# Reading a nanobody's interface with TusD, mutation by mutation

The starting design was a nanobody (VHH) modelled against TusD, a subunit of a bacterial sulfurtransferase complex.

Target sequence: MRLTILVQCPPQAYSDSLNALNFSAAALKRGHSIDKVFFYGDGVYTAGAQTAAAQDDKSVSELWQNFIEENSIDALVCISSATQRGIIDDERFSRTNTNNMTCLPCYRIAGLGELIDAYQQGHRLIQFH

Starting nanobody: QVQLQESGGGLVQPGGSLRLSCAASGRTYRANIMGWFRQAPGKGREFVASINYKGTNIDYTDSVKGRFTISRDNAKNTMYLQMNNLKPEDTATYYCARKDFGQGARTVEDIDHWGQGTQVTVSS

Backbone model:
């Protein structure tokens, strides 16, 4: 079964974010495929480099990073949600003079069109708030 | 812009060894899969080996298992293929390949970036 996982809950909502991660890991173990994991709304904070590095008690973000890198997950961050929250993927811009945080390099920033395409292709969409 | 540059090809006798390298430049996403494909004269490009970013998920085509070892050094953005006990049937152009996102790197259609290729010839 081809799944697209939608994560709206922030990493600070430990139980909800961990539930999404555990579901995704279990789905792979059961032989399902994960086409994409799409982070939007406050979920985009999961991908923030400063969130992972500066907040040592935010272990869920580290667990997501490890899961993505170990399983080659196509992990997307909604461009409009990221822009509204100051998450960018230009490490030079983030480093030089901004209140923005760098998106971790295992994520890609993408538009809502990626989600619409998955829906039109009949993927099973599983949403976590 | 991503660029992949292979090196290490050459002429070797059966039973010999070669080590291929692939240097990557440009934007690197830490969920990428890198791999090697090869193309013998008159044949299509075929999967040889792949390795995920962490090096924890490695895949080989059956004909090279136990003889070839894929590895990568992410600090140098370089991937390697150690080829031991080479056989004439291993003669091909070897291509470095990278898939930036997502699972599956066994088909040409899976791959986002290709190198220029390096020739490996195994002959008496």
């Amino acid at each position: 079964m081809r799944l697209t996982i939608l994560v709206q809950c922030p990493p600070q909502a430990y139980s909800d974010s961990l539930n999404a991660l555990n579901f995704s890991a279990a789905a792979l173990k059961r032989g399902h495929s994960i086409d994409k994991v799409f982070f939007y709304g406050d979920g985009v904070y999961t991908a923030g480099a400063q969130t992972a590095a500066a907040q040592d008690d935010k272990s869920v973000s580290e667990l997501w990073q490890n899961f993505i890198e170990e399983n080659s997950i196509d992990a997307l961050v909604c461009i409009s949600s990221a822009t509204q929250r100051g998450i960018i993927d230009d490490e030079r811009f983030s480093r030089t003079n901004t209140n923005n945080m760098t998106c971790l390099p295992c994520y890609r920033i993408a538009g809502l069109g990626e989600l619409i395409d998955a829906y039109q292709q009949g993927h099973r969409l599983i949403q976590f708030h | 812009q991503v660029q992949l540059q292979e090196s290490g090809g050459g002429l070797v006798q059966p039973g010999g060894s070669l080590r291929l390298s692939c240097a990557a430049s440009g934007r690197t996403y830490r969920a990428n899969i890198m791999g090697w494909f090869r193309q013998a004269p008159g044949k299509g490009r075929e999967f040889v080996a792949s390795i995920n970013y962490k090096g924890t998920n490695i895949d080989y085509t059956d004909s090279v298992k136990g003889r070839f070892t894929i590895s990568r050094d992410n600090a140098k953005n370089t991937m390697y293929l150690q080829m031991n006990n080479l056989k004439p049937e291993d003669t091909a152009t070897y291509y470095c390949a990278r898939k930036d996102f997502g699972q599956g790197a066994r088909t040409v259609e899976d791959i986002d970036h290709w190198g220029q290729g390096t020739q490996v010839t195994v002959s008496s």

Each chain is numbered sequentially, without an antibody numbering scheme. All structures and binding outcomes here were predicted by computer, not measured.

The nanobody sat over the acidic end of a TusD helix (E69, E70, N71) and the following loop (S72 to D74). In CDR1, R30 lay against target E69, P105 and C106, while A31 and I33 rested on target S72. In CDR2, N52 hydrogen-bonded to the backbone of target E70, and K54 formed a salt bridge with target E69. In CDR3, F101 leaned on target D74 and R108, while G102 and Q103 made backbone hydrogen bonds with target S72.

Each variant introduced mutations into the best nanobody so far, the incumbent, and was compared with it.

## 1. N32D and I33S

Together, N32D and I33S were predicted to weaken binding, and neither was kept. Position 32 only grazed target S72 before and after, whereas serine at 33 gave up most of isoleucine's contact with it. Position 33 may prefer a nonpolar side chain, though this variant could not separate the mutations.

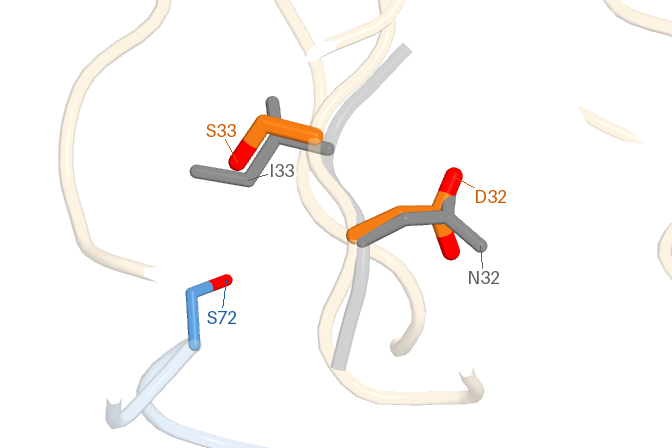
I33S and N32D near target S72, with old side chains in gray, new ones in orange and target residues in blue. Here and below, any dashes link polar atoms that lie close in one sampled model; the discussion ignores those that don't recur across predictions.

## 2. A31T and K54R

With A31T and K54R, predicted binding was stronger, and this variant became the incumbent. Threonine reached beyond target S72 to I68 and C106 and added a backbone hydrogen bond to S72. Arginine kept the salt bridge to target E69, bridged to E70 and hydrogen-bonded to N66, while binder T56 gained a hydrogen bond to target E70. Arginine's broad, charged guanidinium group plausibly suited this acidic helix, but either mutation could have supplied the gain.

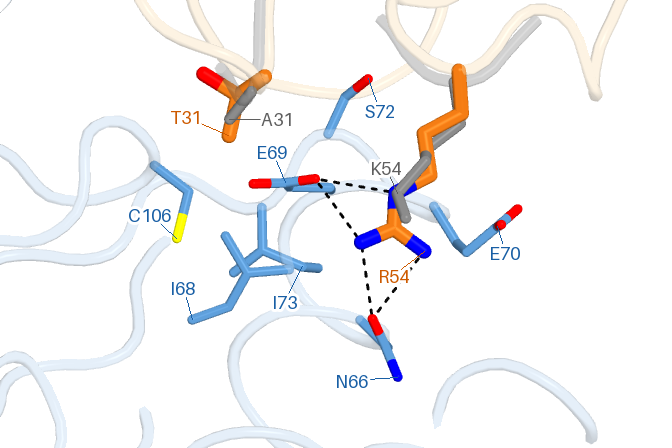
K54R and A31T among target N66, I68, E69, E70, S72 and C106.

## 3. Y29S and R54K

Predicted binding was much weaker with Y29S and R54K, so the incumbent stayed. Tyrosine had covered target Y107 and R108, whereas the small serine merely brushed P105. Lysine held on to target E69 but lost N66 and E70. Binder R27 also lost its salt bridge to target D89, and binder R30 its backbone hydrogen bond to target P105, suggesting a wider loosening of CDR1.

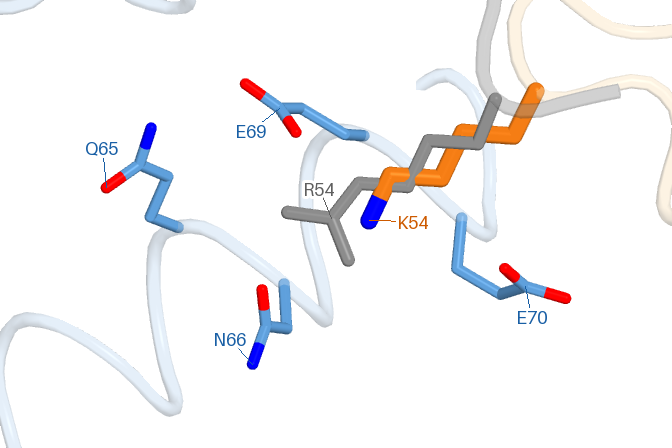
R54K beside target Q65, N66, E69 and E70.

## 4. F101K

F101K was predicted to weaken binding greatly and was discarded. Phenylalanine had rested against target D74 and R108, but the variant could not be placed reliably, leaving its contacts unknown. A positive charge near target R108 may have been unfavorable despite the nearby aspartate.

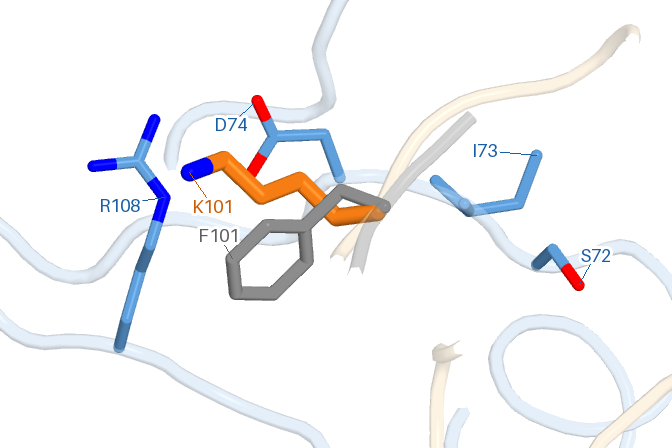
F101K with target S72, I73, D74 and R108.

## 5. R27N and R30I

The pair R27N and R30I gave weaker predicted binding and was dropped. Asparagine at 27 lost the salt bridge to target D89. Isoleucine at 30 lay against target E69, P105 and C106, but without the backbone hydrogen bond to P105. Binder Q103 gained contact with target L28, apparently too little to offset removing positive charges near acidic residues.

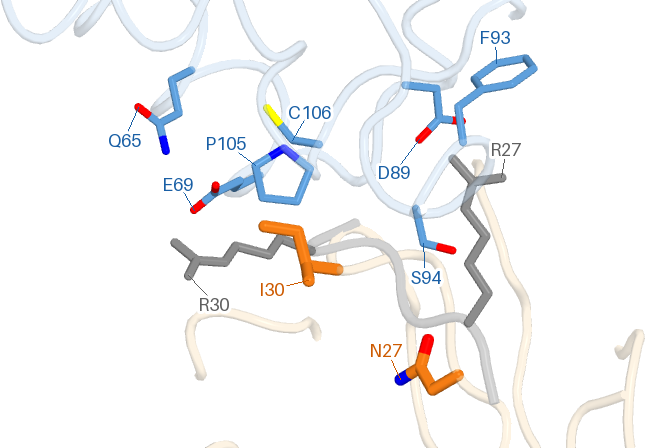
R30I and R27N with target residues including E69, D89, P105 and C106.

## 6. N57K, F101Y and E109S

Combining N57K, F101Y and E109S was predicted to strengthen binding, and all were carried forward. Where asparagine had made no lasting contact, lysine reached target E70 and hydrogen-bonded to N71. Tyrosine preserved phenylalanine's contacts with target D74 and R108, and position 109 had no steady partner either way. The longer, positive side chain at 57 offered the clearest explanation, although it was not introduced alone.

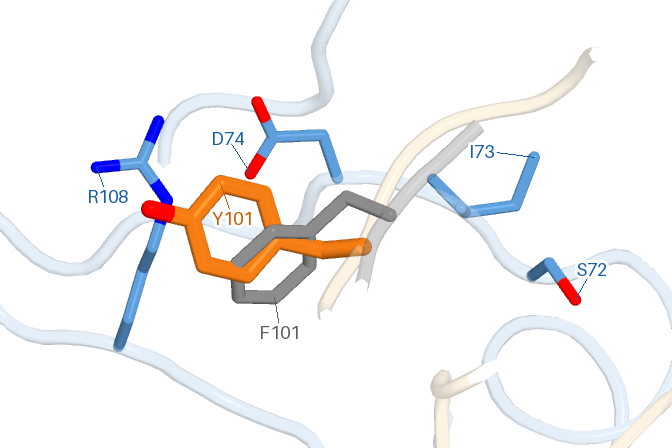
F101Y beside target S72, I73, D74 and R108.

## 7. N32D

On its own, N32D made predicted binding stronger and joined the incumbent. Asparagine had skimmed target S72 and aspartate had no stable partner, so direct contacts did not explain the gain. Elsewhere, binder Y29 met target C106 as binder R30 and T31 left it. Binder Q103 gained a hydrogen bond to the backbone of target I34, while R30 lost its backbone bond to target P105.

The loops may have settled differently. This result also pointed to I33S as the liability in variant 1, although the surrounding sequence had since changed.

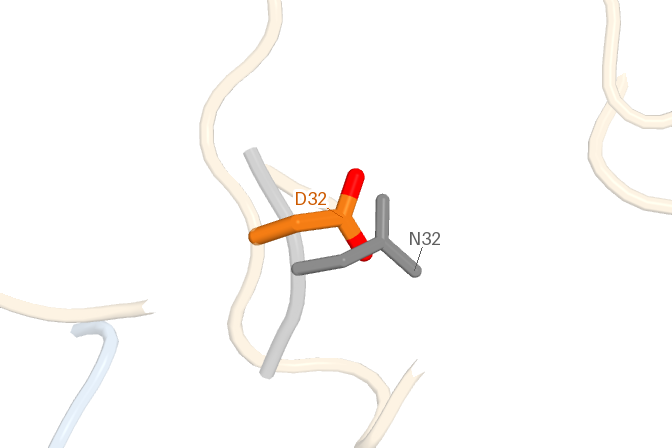
N32D, with no target residue near enough to be drawn.

## 8. R27Q, R30Y and N52R

R27Q, R30Y and N52R together left predicted binding far weaker, and none was kept. The original residues had provided the salt bridge to target D89, contact with E69 and P105, and a hydrogen bond to the E70 backbone. No dependable binding position emerged for the variant, so the loss could not be traced to one mutation.

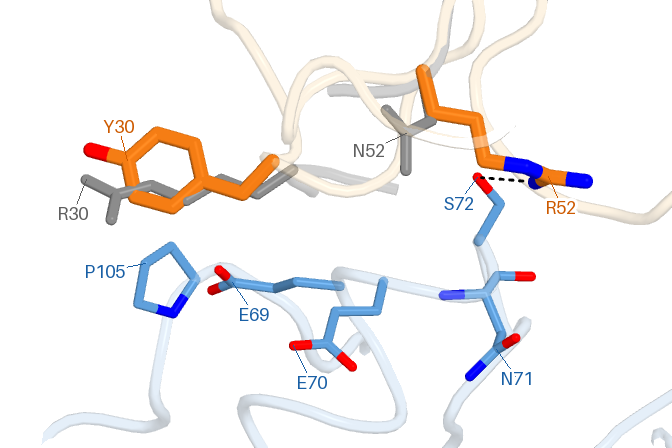
R30Y and N52R near target E69, E70, N71, S72 and P105.

## 9. T28V and N52I

Binding was predicted to be weaker with T28V and N52I, and the incumbent stood. Position 28 lost only a glancing contact with target P105. Isoleucine at 52 touched target E70 but could not donate asparagine's hydrogen bond to its backbone, a plausible cost even though binder K57 picked up such a bond. Binder Y29 also slipped off target C106 and Y107.

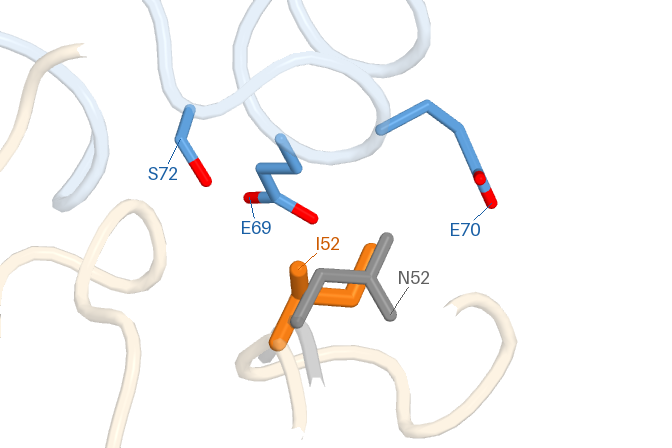
N52I beside target E69, E70 and S72.

## 10. T31I

T31I left predicted binding essentially unchanged, so threonine stayed. Isoleucine retained the contacts with target I68 and S72, including the backbone hydrogen bond, and extended to I73 and D74. Binder Y101 also gained a hydrogen bond to target K36. The site seemed to accept either β-branched side chain, and extra contacts did not guarantee improvement.

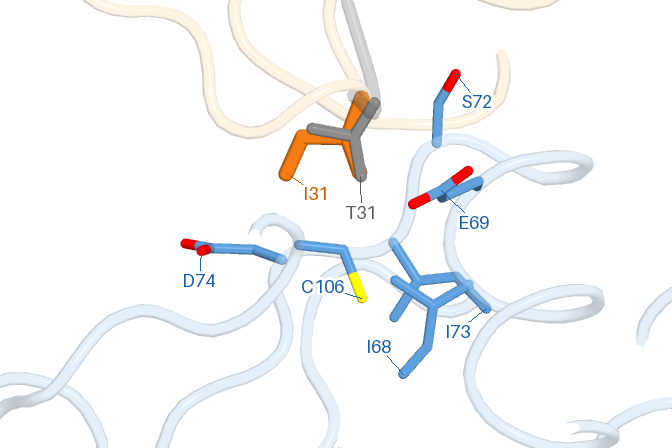
T31I among target I68, S72, I73, D74 and C106.

## 11. K57Y

The single mutation K57Y was predicted to weaken binding sharply and was rejected. Lysine had lain along target E70 and hydrogen-bonded to N71, while tyrosine found no consistent partner. Hydrogen bonds from binder T56 to target E70 and from binder Q103 to target I34 also disappeared. A flexible, positive side chain probably fitted this acidic helix end better than a neutral ring.

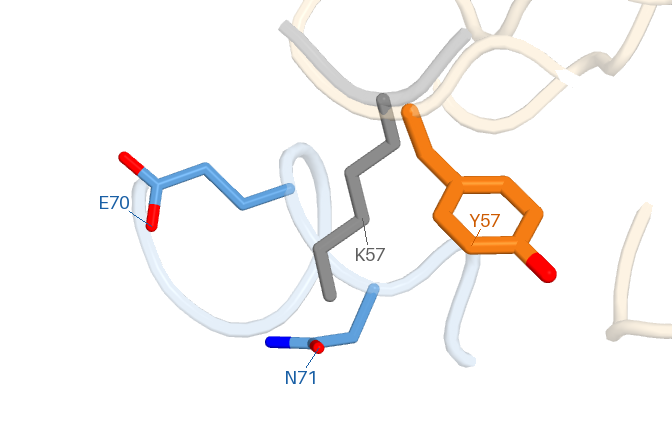
K57Y beside target E70 and N71.

## 12. I33V and Y101Q

With I33V and Y101Q, predicted binding was about the same, and the incumbent remained. The shorter valine scarcely reached target S72, while glutamine kept tyrosine's contact with target D74 and added I73. Unless opposing effects cancelled, neither close packing at 33 nor an aromatic ring at 101 was essential.

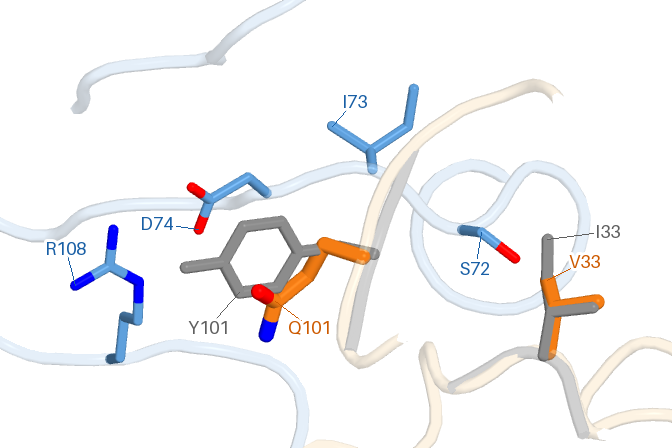
Y101Q and I33V with target S72, I73, D74 and R108.

## 13. Y29D and R54K

Y29D with R54K weakened predicted binding, and both were set aside. Aspartate only grazed target P105 and C106, where tyrosine had spanned C106, Y107 and R108. Lysine retained the hydrogen bond to target N66 but not the salt bridge to E69. As in variant 3, binder R27 lost target D89, hinting that the tyrosine helped position CDR1, though its effect was again entangled with R54K.

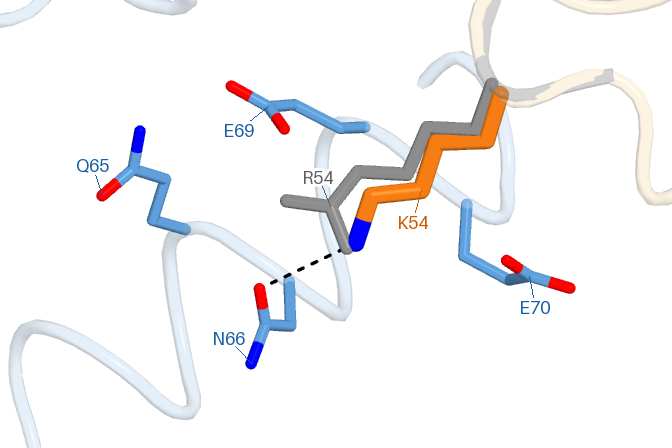
R54K near target Q65, N66, E69 and E70.

## 14. G102V

Predicted binding was weaker after G102V, so glycine was retained. Valine preserved the backbone hydrogen bond with target S72 and added packing there, but neighboring binder Q103 lost its bond to the backbone of target I34. Glycine's small size and conformational freedom may have let CDR3 satisfy both partners.

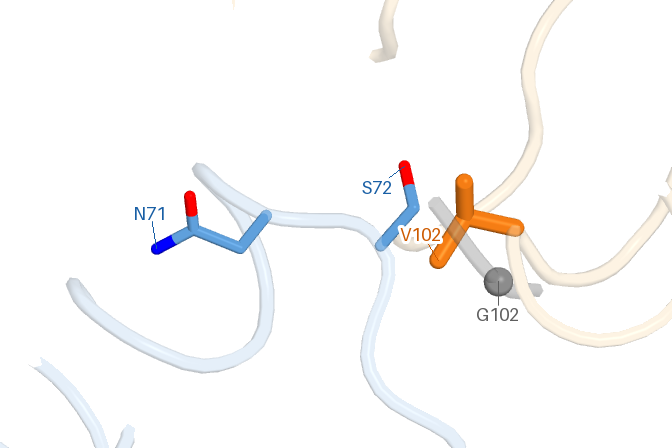
G102V beside target N71 and S72.

## 15. R54K and G102E

R54K and G102E were predicted to weaken binding severely and were not adopted. In the incumbent, arginine engaged target N66 and E69, and glycine bonded to the backbone of target S72. The variant's placement was too uncertain to assign contacts. Glutamate might have crowded the loop or been repelled by the acidic surface, but R54K could also have contributed.

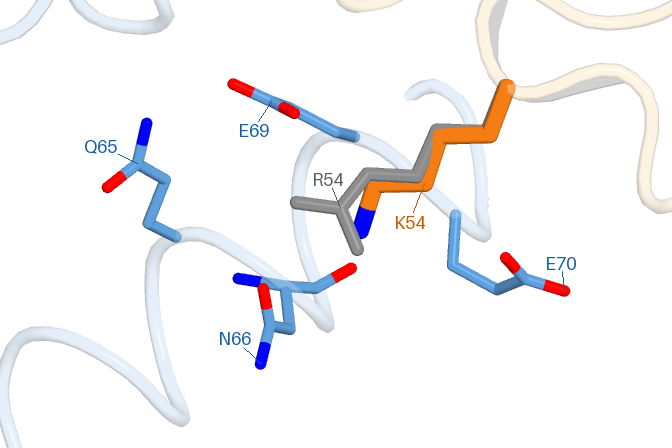
R54K, with the variant overlaid on the earlier design's pose, near target Q65, N66, E69 and E70.

## 16. T31V and N52R

The variant carrying T31V and N52R had far weaker predicted binding and was discarded. Threonine had contacted target I68 and S72, and asparagine the E70 backbone, but no trustworthy arrangement showed what replaced these contacts. Because position 31 had tolerated isoleucine and N52R also appeared in variant 8, the bulky arginine was the likelier cause.

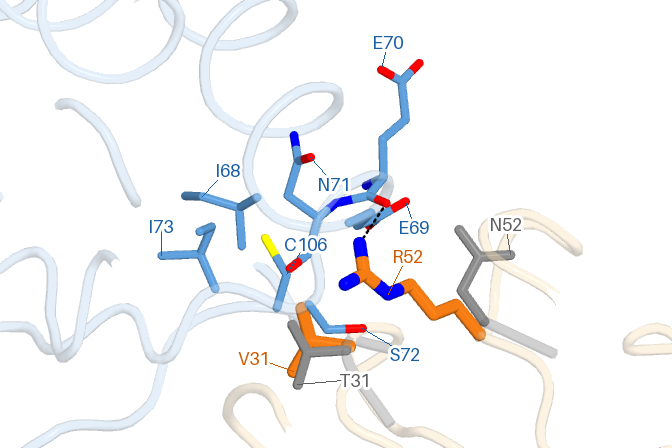
T31V and N52R among target I68, E69, E70, N71 and S72.

## 17. R30E

R30E made predicted binding much weaker, and arginine stayed. Glutamate still touched target P105 but put a negative charge close to E69, where arginine had rested, making repulsion a likely explanation. CDR1 contacts also shifted: binder Y29 exchanged packing against target C106 and Y107 for a backbone hydrogen bond with C106, which binder T31 now touched too.

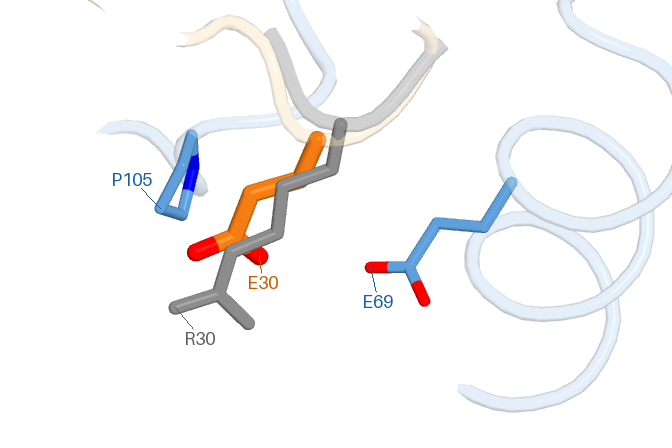
R30E beside target E69 and P105.

## 18. Y29F, K57R and Q103V

Together, Y29F, K57R and Q103V were predicted to weaken binding greatly, leaving the incumbent in place. Tyrosine had covered target C106 to R108, lysine had engaged target E70 and N71, and glutamine had reached target L28 and I34. The variant could not be positioned with confidence. Valine cannot make glutamine's side-chain hydrogen bond, but the more conservative mutations could not be cleared either.

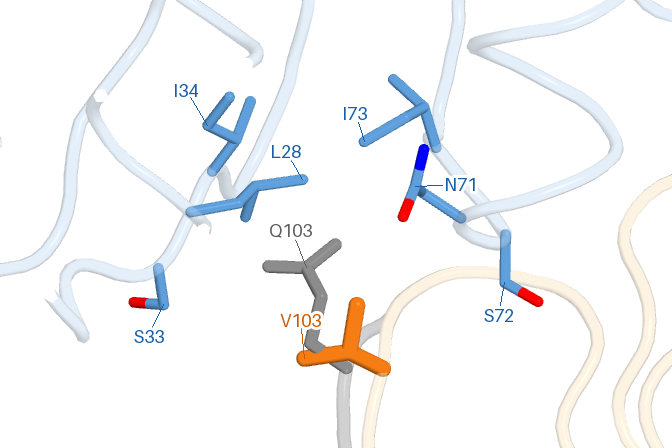
Q103V, with the variant superimposed on the earlier design's pose, near target L28, S33, I34, N71 and S72.

## The final design and what TusD asks of a binder

The best design was variant 7, which carried A31T, N32D, K54R, N57K, F101Y and E109S. Its predicted binding was far stronger than that of the starting nanobody, and its interface was modelled with confidence.

Final nanobody: QVQLQESGGGLVQPGGSLRLSCAASGRTYRTDIMGWFRQAPGKGREFVASINYRGTKIDYTDSVKGRFTISRDNAKNTMYLQMNNLKPEDTATYYCARKDYGQGARTVSDIDHWGQGTQVTVSS

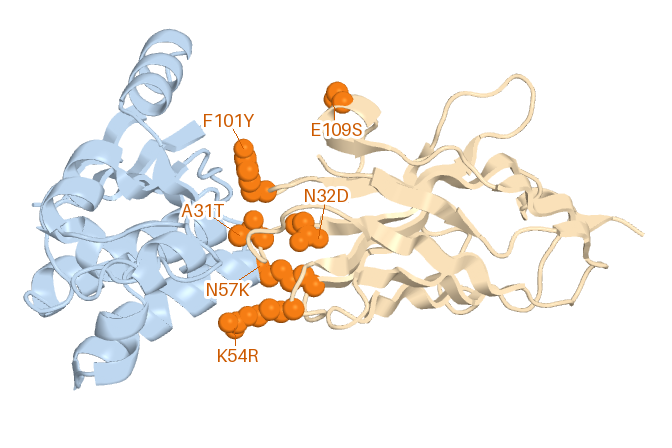
The final complex, with TusD in pale blue, the nanobody in pale orange and side chains that differ from the start as orange spheres.

The predictions favored positive side chains around the target's acidic E69 and E70, supplied by binder R30, R54 and K57, with binder R27 paired to target D89. Single mutations supported R30 and K57 most directly, while the evidence for R54 and R27 came only from combinations. Compact polar residues, binder N52 and T56, added hydrogen bonds to target E70.

Around that center, the favored nanobody had tyrosine at 29 over target C106 to R108, a β-branched residue at 31 against target I68 and S72, and a nonpolar residue at 33. Aspartate at 32 helped without a steady contact. In CDR3, the predictions favored an uncharged residue at 101 beside target D74, glycine at 102 against the target S72 backbone, and glutamine at 103 reaching target I34, though the last was never changed alone.

They argued most clearly against negative charge at binder position 30, tyrosine at 57, lysine at 101 and added bulk at 102. More tentatively, they disfavored small polar residues at 29 and bulky replacements at 52.